# Changing an antibody Fv against chorismate mutase

The target is chorismate mutase from unclassified Elusimicrobiota.

Target sequence: MTDELRAARKKIDALDRRLAALLGRRFALAAPLAGLKKKVSDPARERQVLANARGHAGGKIYAAGVTAVFKEIIKQSKRLQR

Starting Fv, numbered sequentially along each chain: VH: QVQLKESGPGLVAPSQSLSITCTVSGFPLAISAMNWVRQPPGKGLEWLGMIMGEELINYNSALKSRLSISKDNSKSQVFLKMNSLHTDDTARYYCARLGKGGKMYWGQGTTLTVSS VL: DIQMTQSPASLSASVGETVTITCRASGNINKNLAWYQQKQGKSPQLLVYYATNLADGVPSRFSGSGSGTQYSLKINSLQPEDFGSYYCQHISLSSSTFGGGTKLEIK

Folding the sequences together gives this model.
């Protein structure tokens, strides 16, 4: 149990490193868009982002969870633009 | 307060390469769009390129083959490199931050002279 | 790339007059246009952003207008300190372009 649990957590840690790096890259690209936008909020674009994320979730069981995470990503991205 | 300061070699011979550094403070470089602009003596402003994040780098199409823009977020520095210098590259070189609403915040600029 | 055509290239006017400088874009730039004043030997100073918004500290005699492909900077009641060069700028994700500039001389 200890060895199997440790190995699984190591794989999760590796995925978490990738996720954090991708989020950082996304924030760095999205935040300066305030220089090119009339206003920070774009509900139609946000709905499309959520729909795309749902479509990429890799399974129906994950769709709600992925959508909830992307709502928070959009919220935090908008805070960097303000 | 937002600060941008360009530094470069001042004088470079033709056919050699230019490297200019923009050191910034007062804003988070990692999430900023940074631009390079030059102005030849007595002439107008010419946009050279922009870097956003690590992945979106765009250049003036007429100069693209000679330009490279990069940055180091940990040092708060943005870099401009230009190869194959010609006397027509003599100009004042500015870095500038693209802010909210399309506002540009400019450094003082640094002068490059390309001469034998 | 968007081309910016700025006119006139040079302009002479007297103190108290009103002048207009124009920029035409080769395609719709959706008000993503700024106006700058540049005094000899200085960095460009922002006058107007997003086509119509006056930058902080800029006198109200300056105003920007336009949409689509046609934009103007108007200077009412010219003052001696208004002499210098003026530039429009468009910037986007893919590129940016300056107008060719207007040298304003006060008589």
């Amino acid at each position: 149990m200890t060895d199997e649990l440790r190995a699984a957590r190591k794989k999760i840690d590796a995925l978490d490193r990738r996720l954090a790096a991708l989020l950082g890259r996304r924030f760095a690209l999205a935040a300066p868009l305030a220089g090119l936008k009339k206003k920070v909020s774009d509900p139609a674009r946000e709905r499309q982002v959520l729909a795309n994320a749902r479509g990429h979730a890799g399974g129906k069981i994950y769709a709600a969870g992925v959508t909830a995470v992307f709502k928070e990503i959009i919220k935090q991205s908008k805070r960097l633009q303000r | 307060q937002v600060q941008l300061k360009e530094s470069g070699p001042g004088l470079v011979a033709p056919s050699q390469s230019l490297s200019i550094t923009c050191t910034v403070s007062g804003f988070p470089l990692a999430i900023s769009a940074m631009n390079w602009v030059r102005q030849p003596p007595g002439k107008g402003l010419e946009w050279l390129g922009m870097i956003m994040g690590e992945e979106l780098i765009n250049y003036n199409s007429a100069l693209k083959s000679r330009l490279s823009i990069s940055k180091d977020n940990s040092k708060s520095q943005v870099f401009l490199k230009m190869n194959s210098l010609h006397t027509d590259d003599t100009a004042r070189y500015y870095c500038a931050r693209l802010g909210k609403g399309g506002k540009m915040y400019w450094g003082q600029g640094t002068t490059l002279t390309v001469s034998s | 790339d968007i081309q910016m055509t700025q006119s006139p290239a040079s302009l002479s006017a007297s103190v108290g007059e009103t002048v207009t400088i124009t920029c035409r874009a080769s395609g719709n730039i959706n008000k993503n246009l700024a106006w700058y004043q540049q005094k000899q030997g200085k960095s460009p100073q922002l006058l107007v952003y997003y086509a119509t918004n006056l930058a902080d500290g800029v006198p109200s005699r300056f105003s920007g207008s336009g949409s689509g492909t046609q934009y103007s900077l108007k200077i009412n009641s010219l003052q001696p300190e208004d002499f210098g060069s003026y530039y429009c700028q468009h910037i986007s994700l893919s590129s940016s372009t300056f107008g060719g500039g207007t040298k304003l001389e006060i008589k």

All structures and binding effects here are computed, not measured.

## Round 1: VH G101→E, VH G102→L, VL S92→T

Problem: VH G101 and G102 form backbone hydrogen bonds with target A34 and G35, respectively, while VL S92 grazes target L36. Could these changes boost affinity?

Solution: No, predicted binding falls, and the starting design remains the reference. No reliable pose emerges. Leucine may crowd the close approach to target G35, but the changes cannot be separated.

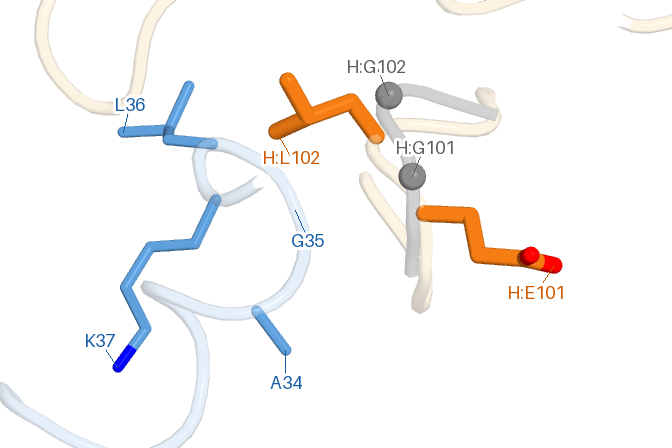
VH G101→E and G102→L are overlaid on the reference pose near target A34 to K37, with old side chains gray, new ones orange and target residues blue. Only one of the repeated predictions is pictured each time, with dashes for its possible hydrogen bonds; some don't hold up in repeat predictions, and the text doesn't count them.

## Round 2: VH G102→P, VL Y50→L, VL L93→I

Problem: VH G102 bonds to target G35, VL Y50 rests against target K38, and VL L93 meets target L33 and L36. How do these changes alter recognition?

Solution: Predicted recognition worsens, so the reference stays. The binding position is uncertain. Proline restricts the backbone and lacks an amide hydrogen, making it a plausible but unproven cause.

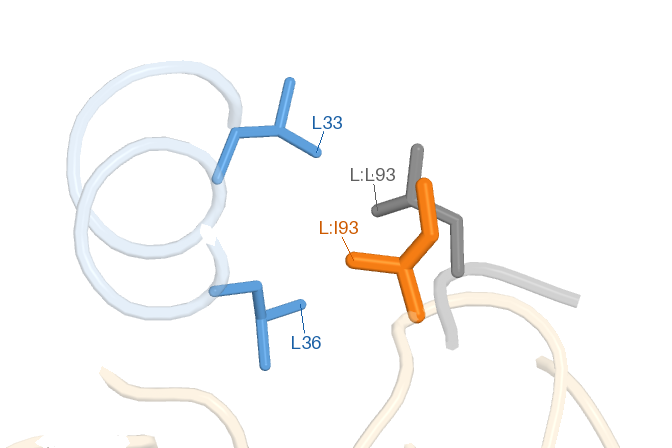
VL L93→I is shown beside target L33 and L36.

## Round 3: VH G101→K, VH K103→E, VL T52→S

Problem: VH G101 bonds to target A34, while VH K103 and VL T52 make no lasting contact. Would these changes hurt binding?

Solution: No, no real effect is predicted, and they are dropped. VH K101 loses the bond and only brushes target G35, while VH I31 leaves target L80. New contacts, VH A33 with target P32 and VH K100 with target R82, may compensate.

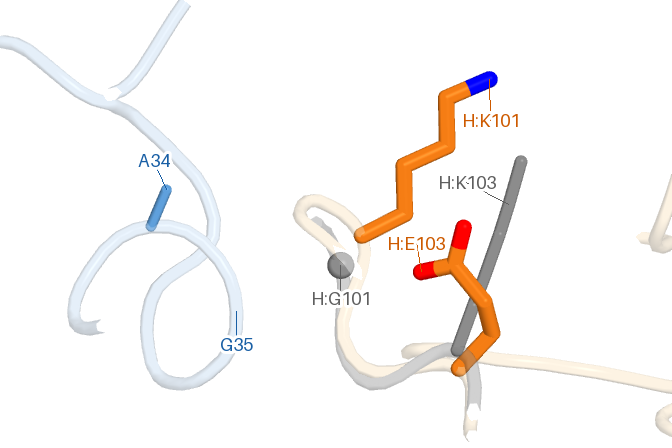
VH G101→K and K103→E appear with target A34 and G35.

## Round 4: VH I31→F, VL N32→V

Problem: VH I31 lies against target A31 and L80, and VL N32 skims target L36. Would these changes tighten or loosen the grip?

Solution: Neither is expected, so the reference stands. VH F31 also reaches target F27 and A28, while VL V32 remains peripheral. VH K100 and VL Y50 gain bonds to the target backbone at R82 and K37. These added contacts do not explain the level result.

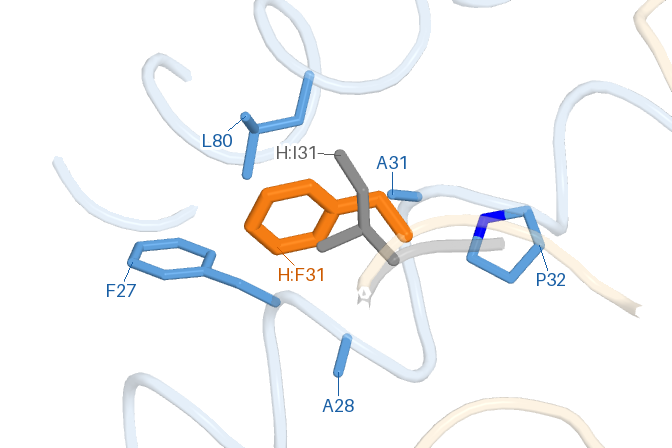
VH I31→F is shown among target F27, A28, A31, P32 and L80.

## Round 5: VH L98→D

Problem: VH L98, in CDR-H3, sits against target G35 and L36. Would ordering L98→D give me a better binder?

Solution: No, the prediction is a worse binder, so leucine stays. No dependable pose is found, probably because a charge is costly to bury against this nonpolar patch.

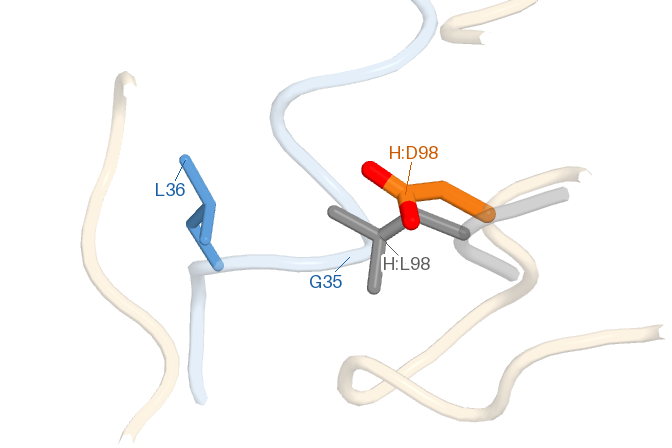
VH L98→D is overlaid on the reference pose beside target G35 and L36.

## Round 6: VH L98→R

Problem: Could VH L98→R, replacing the same contact with target G35 and L36, boost affinity?

Solution: No, it is predicted to reduce binding and is dropped. The pose is again unresolved. Both charges fare worse, suggesting that this position needs a nonpolar side chain.

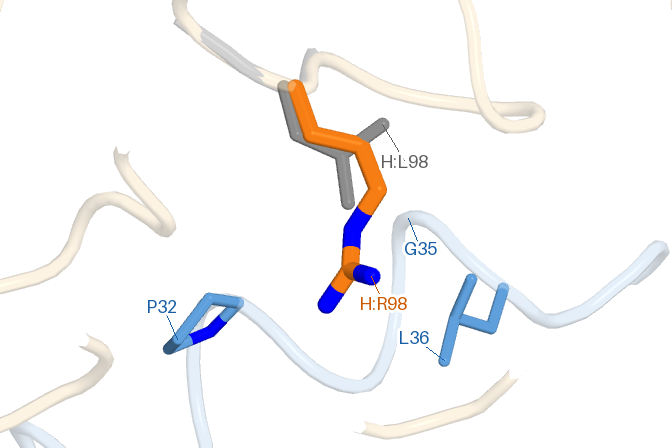
VH L98→R appears near target P32, G35 and L36.

## Round 7: VH A33→L, VL T52→D

Problem: VH A33 grazes target P32, and VL T52 has no stable contact. How do these changes alter recognition?

Solution: Computed recognition is essentially unchanged, and the reference stays. The larger leucine still only grazes target P32 and the aspartate finds no partner, which may explain the indifference.

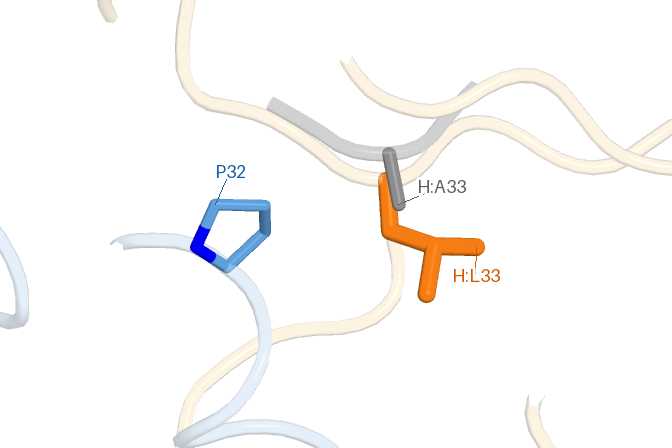
VH A33→L is shown beside target P32.

## Round 8: VH G101→L, VL N32→R

Problem: VH G101 bonds to target A34, and VL N32 lightly touches target L36. Would these changes hurt how the binder sticks?

Solution: No, they are actually predicted to help, and both enter the reference. VH L101 keeps the backbone bond and adds packing against target K38. VL R32 lies against target L36 and bonds to its backbone. Elsewhere, VH K100 gains target R82 and VH L98 loses target L36. The longer side chains probably enclose the end of the target helix better, though neither earns credit alone.

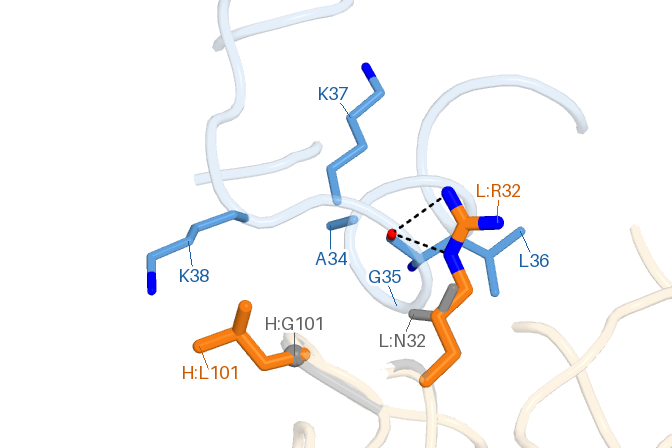
VH G101→L and VL N32→R appear with target A34 to K38.

## Round 9: VL Y50→W

Problem: VL Y50, in CDR-L2, leans on target K38. Would Y50→W tighten or loosen the grip?

Solution: It is predicted to tighten it, and joins the reference. Tryptophan spans target L36, K37 and K38. Its broader ring likely covers more of the leucine and the lysines' hydrocarbon stems.

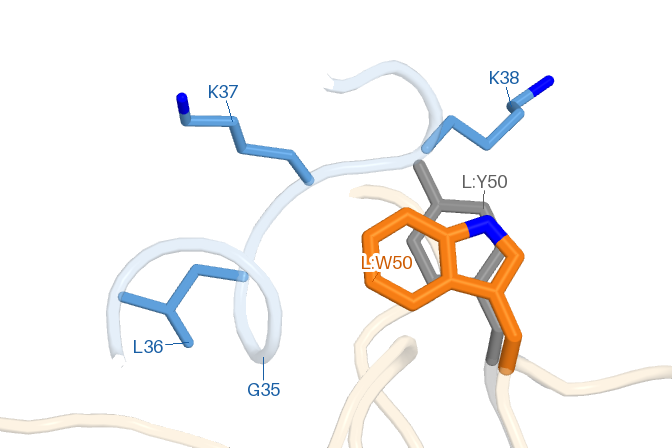
VL Y50→W is shown with target G35 to K38.

## Round 10: VH E55→K, VH L98→R, VL L93→F

Problem: VH E55 forms a salt bridge with target R25, VH L98 contacts target G35, and VL L93 contacts target L36. Would ordering these changes give me a better binder?

Solution: No, a far worse one is predicted, and none is kept. No convincing pose remains. Lysine may repel target R25, arginine already fared worse alone, and phenylalanine's share is unknown.

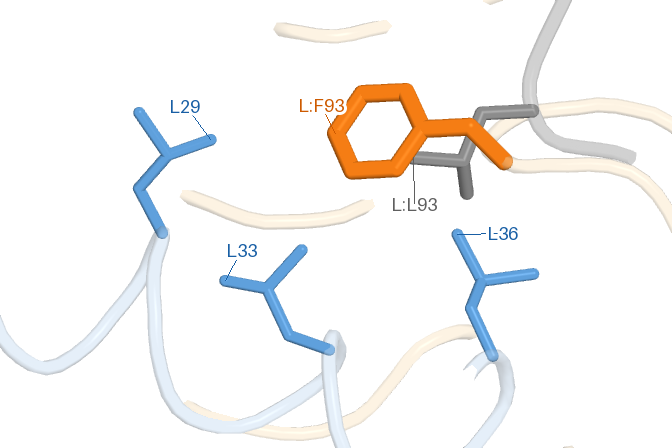
VL L93→F appears near target L29, L33 and L36.

## Round 11: VH M52→I, VL R32→K, VL N53→S

Problem: VH M52 covers target L29 and P32, VL R32 holds target L36, and VL N53 lacks a steady partner. Could these changes boost affinity?

Solution: No, modelled binding drops, and the reference holds. VH I52 retains only target P32, VL K32 loses the hydrogen bond and merely brushes target L36, and VL S53 skims target K38. Either lost interaction could be responsible.

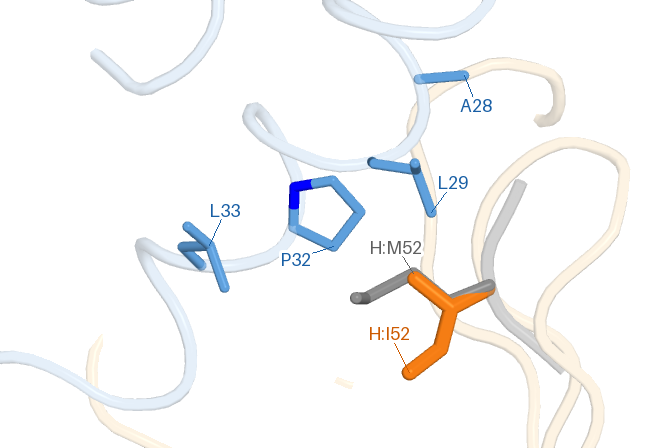
VH M52→I is shown with target A28, L29, P32 and L33.

## Round 12: VH I31→L, VL K31→D, VL S95→P

Problem: VH I31 now rests on target A31 alone, and neither VL residue makes lasting contact. How do these changes alter recognition?

Solution: Predicted recognition improves, and all three enter the reference. VH L31 reaches both target A31 and L80, perhaps because its branching fits better. The VL changes add no steady contacts but could act through charge or loop shape.

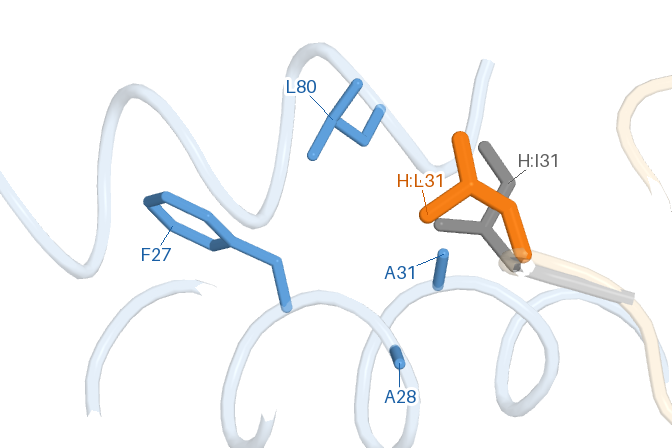
VH I31→L appears among target F27, A28, A31 and L80.

## Round 13: VH G53→I, VL R32→I, VL W50→Y

Problem: VH G53 grazes target A28 and L29, VL R32 bonds to target L36, and VL W50 spans target L36 to K38. Would these changes hurt binding?

Solution: Yes, they are predicted to hurt greatly and are dropped. VH I53 presses on target A28 and L29, and VH L56 replaces VH E55 against target L29. VL I32 keeps its packing but loses the bond. VL Y50 gives up target L36 while bonding to target K38's backbone. Undoing the tryptophan gain likely contributes, as may the lost bond and crowding at VH 53.

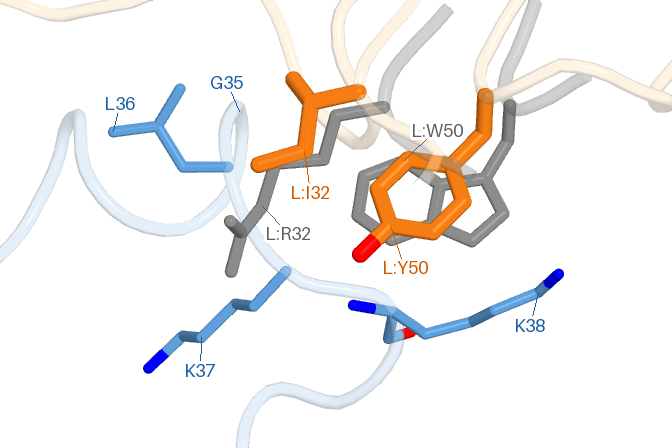
VL W50→Y and R32→I are shown with target G35 to K38.

## Round 14: VH M52→L

Problem: VH M52, in CDR-H2, lies across target L29 and P32. Would M52→L tighten or loosen the grip?

Solution: It is expected to loosen it, so methionine stays. Leucine touches the same residues, so contacts do not explain the loss. A flexible, unbranched chain may fit better than either leucine or isoleucine.

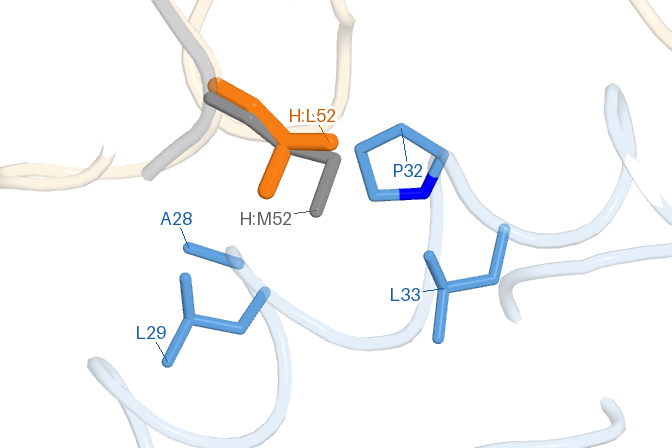
VH M52→L appears beside target A28, L29, P32 and L33.

## Round 15: VH G53→K

Problem: VH G53, in CDR-H2, only skims target A28 and L29. Would ordering G53→K give me a better binder?

Solution: No, the prediction is far worse, and glycine stays. Lysine meets target R25 and A28, and VH L56 again replaces VH E55 against target L29. Seen with isoleucine too, this shift suggests that bulk displaces the loop. Repulsion from target R25 may add to the cost.

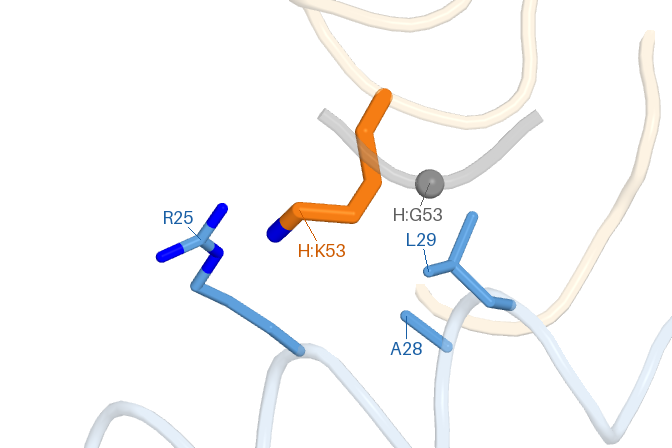
VH G53→K is shown near target R25, A28 and L29.

## The resulting design

The best design comes from round 12 and carries VH I31→L and G101→L with VL K31→D, N32→R, Y50→W and S95→P. It is predicted to bind far better than the start, with moderate confidence in its interface.

Final sequence: VH: QVQLKESGPGLVAPSQSLSITCTVSGFPLALSAMNWVRQPPGKGLEWLGMIMGEELINYNSALKSRLSISKDNSKSQVFLKMNSLHTDDTARYYCARLGKLGKMYWGQGTTLTVSS VL: DIQMTQSPASLSASVGETVTITCRASGNINDRLAWYQQKQGKSPQLLVYWATNLADGVPSRFSGSGSGTQYSLKINSLQPEDFGSYYCQHISLSPSTFGGGTKLEIK

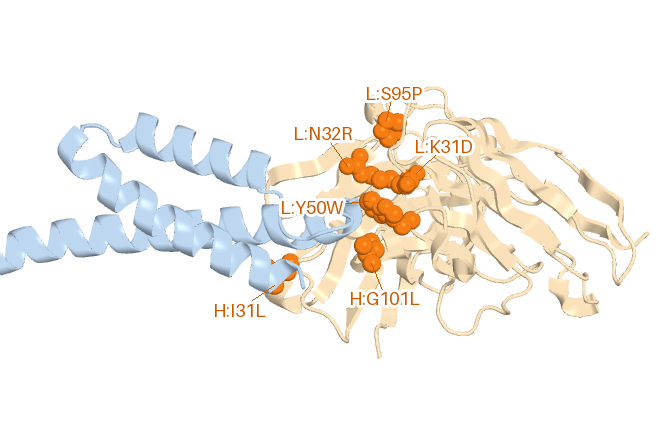
The whole complex shows the target in pale blue, the binder in pale orange and the changed side chains as orange spheres.

## What this target wants

Around target A34 to K38, the predictions favor hydrogen bonds to the backbone surrounded by nonpolar packing. VH L101, VH G102 and VL R32 supply the bonds, while leucines at VH 98 and VL 93 and a broad aromatic ring at VL 50 add packing. Of the gains, only the tryptophan's is isolated.

Elsewhere they favor flexible methionine at VH 52, an acid at VH 55 facing target R25, and a hydrophobic residue at VH 31 reaching target A31 and L80. VH K100 also holds target R82.

They disfavor charge at VH 98, branching at VH 52 and bulk, particularly lysine, at VH 53. Replacing VH G102, VH E55, VL R32 or VL L93 also looks risky, though that evidence comes only from combined changes.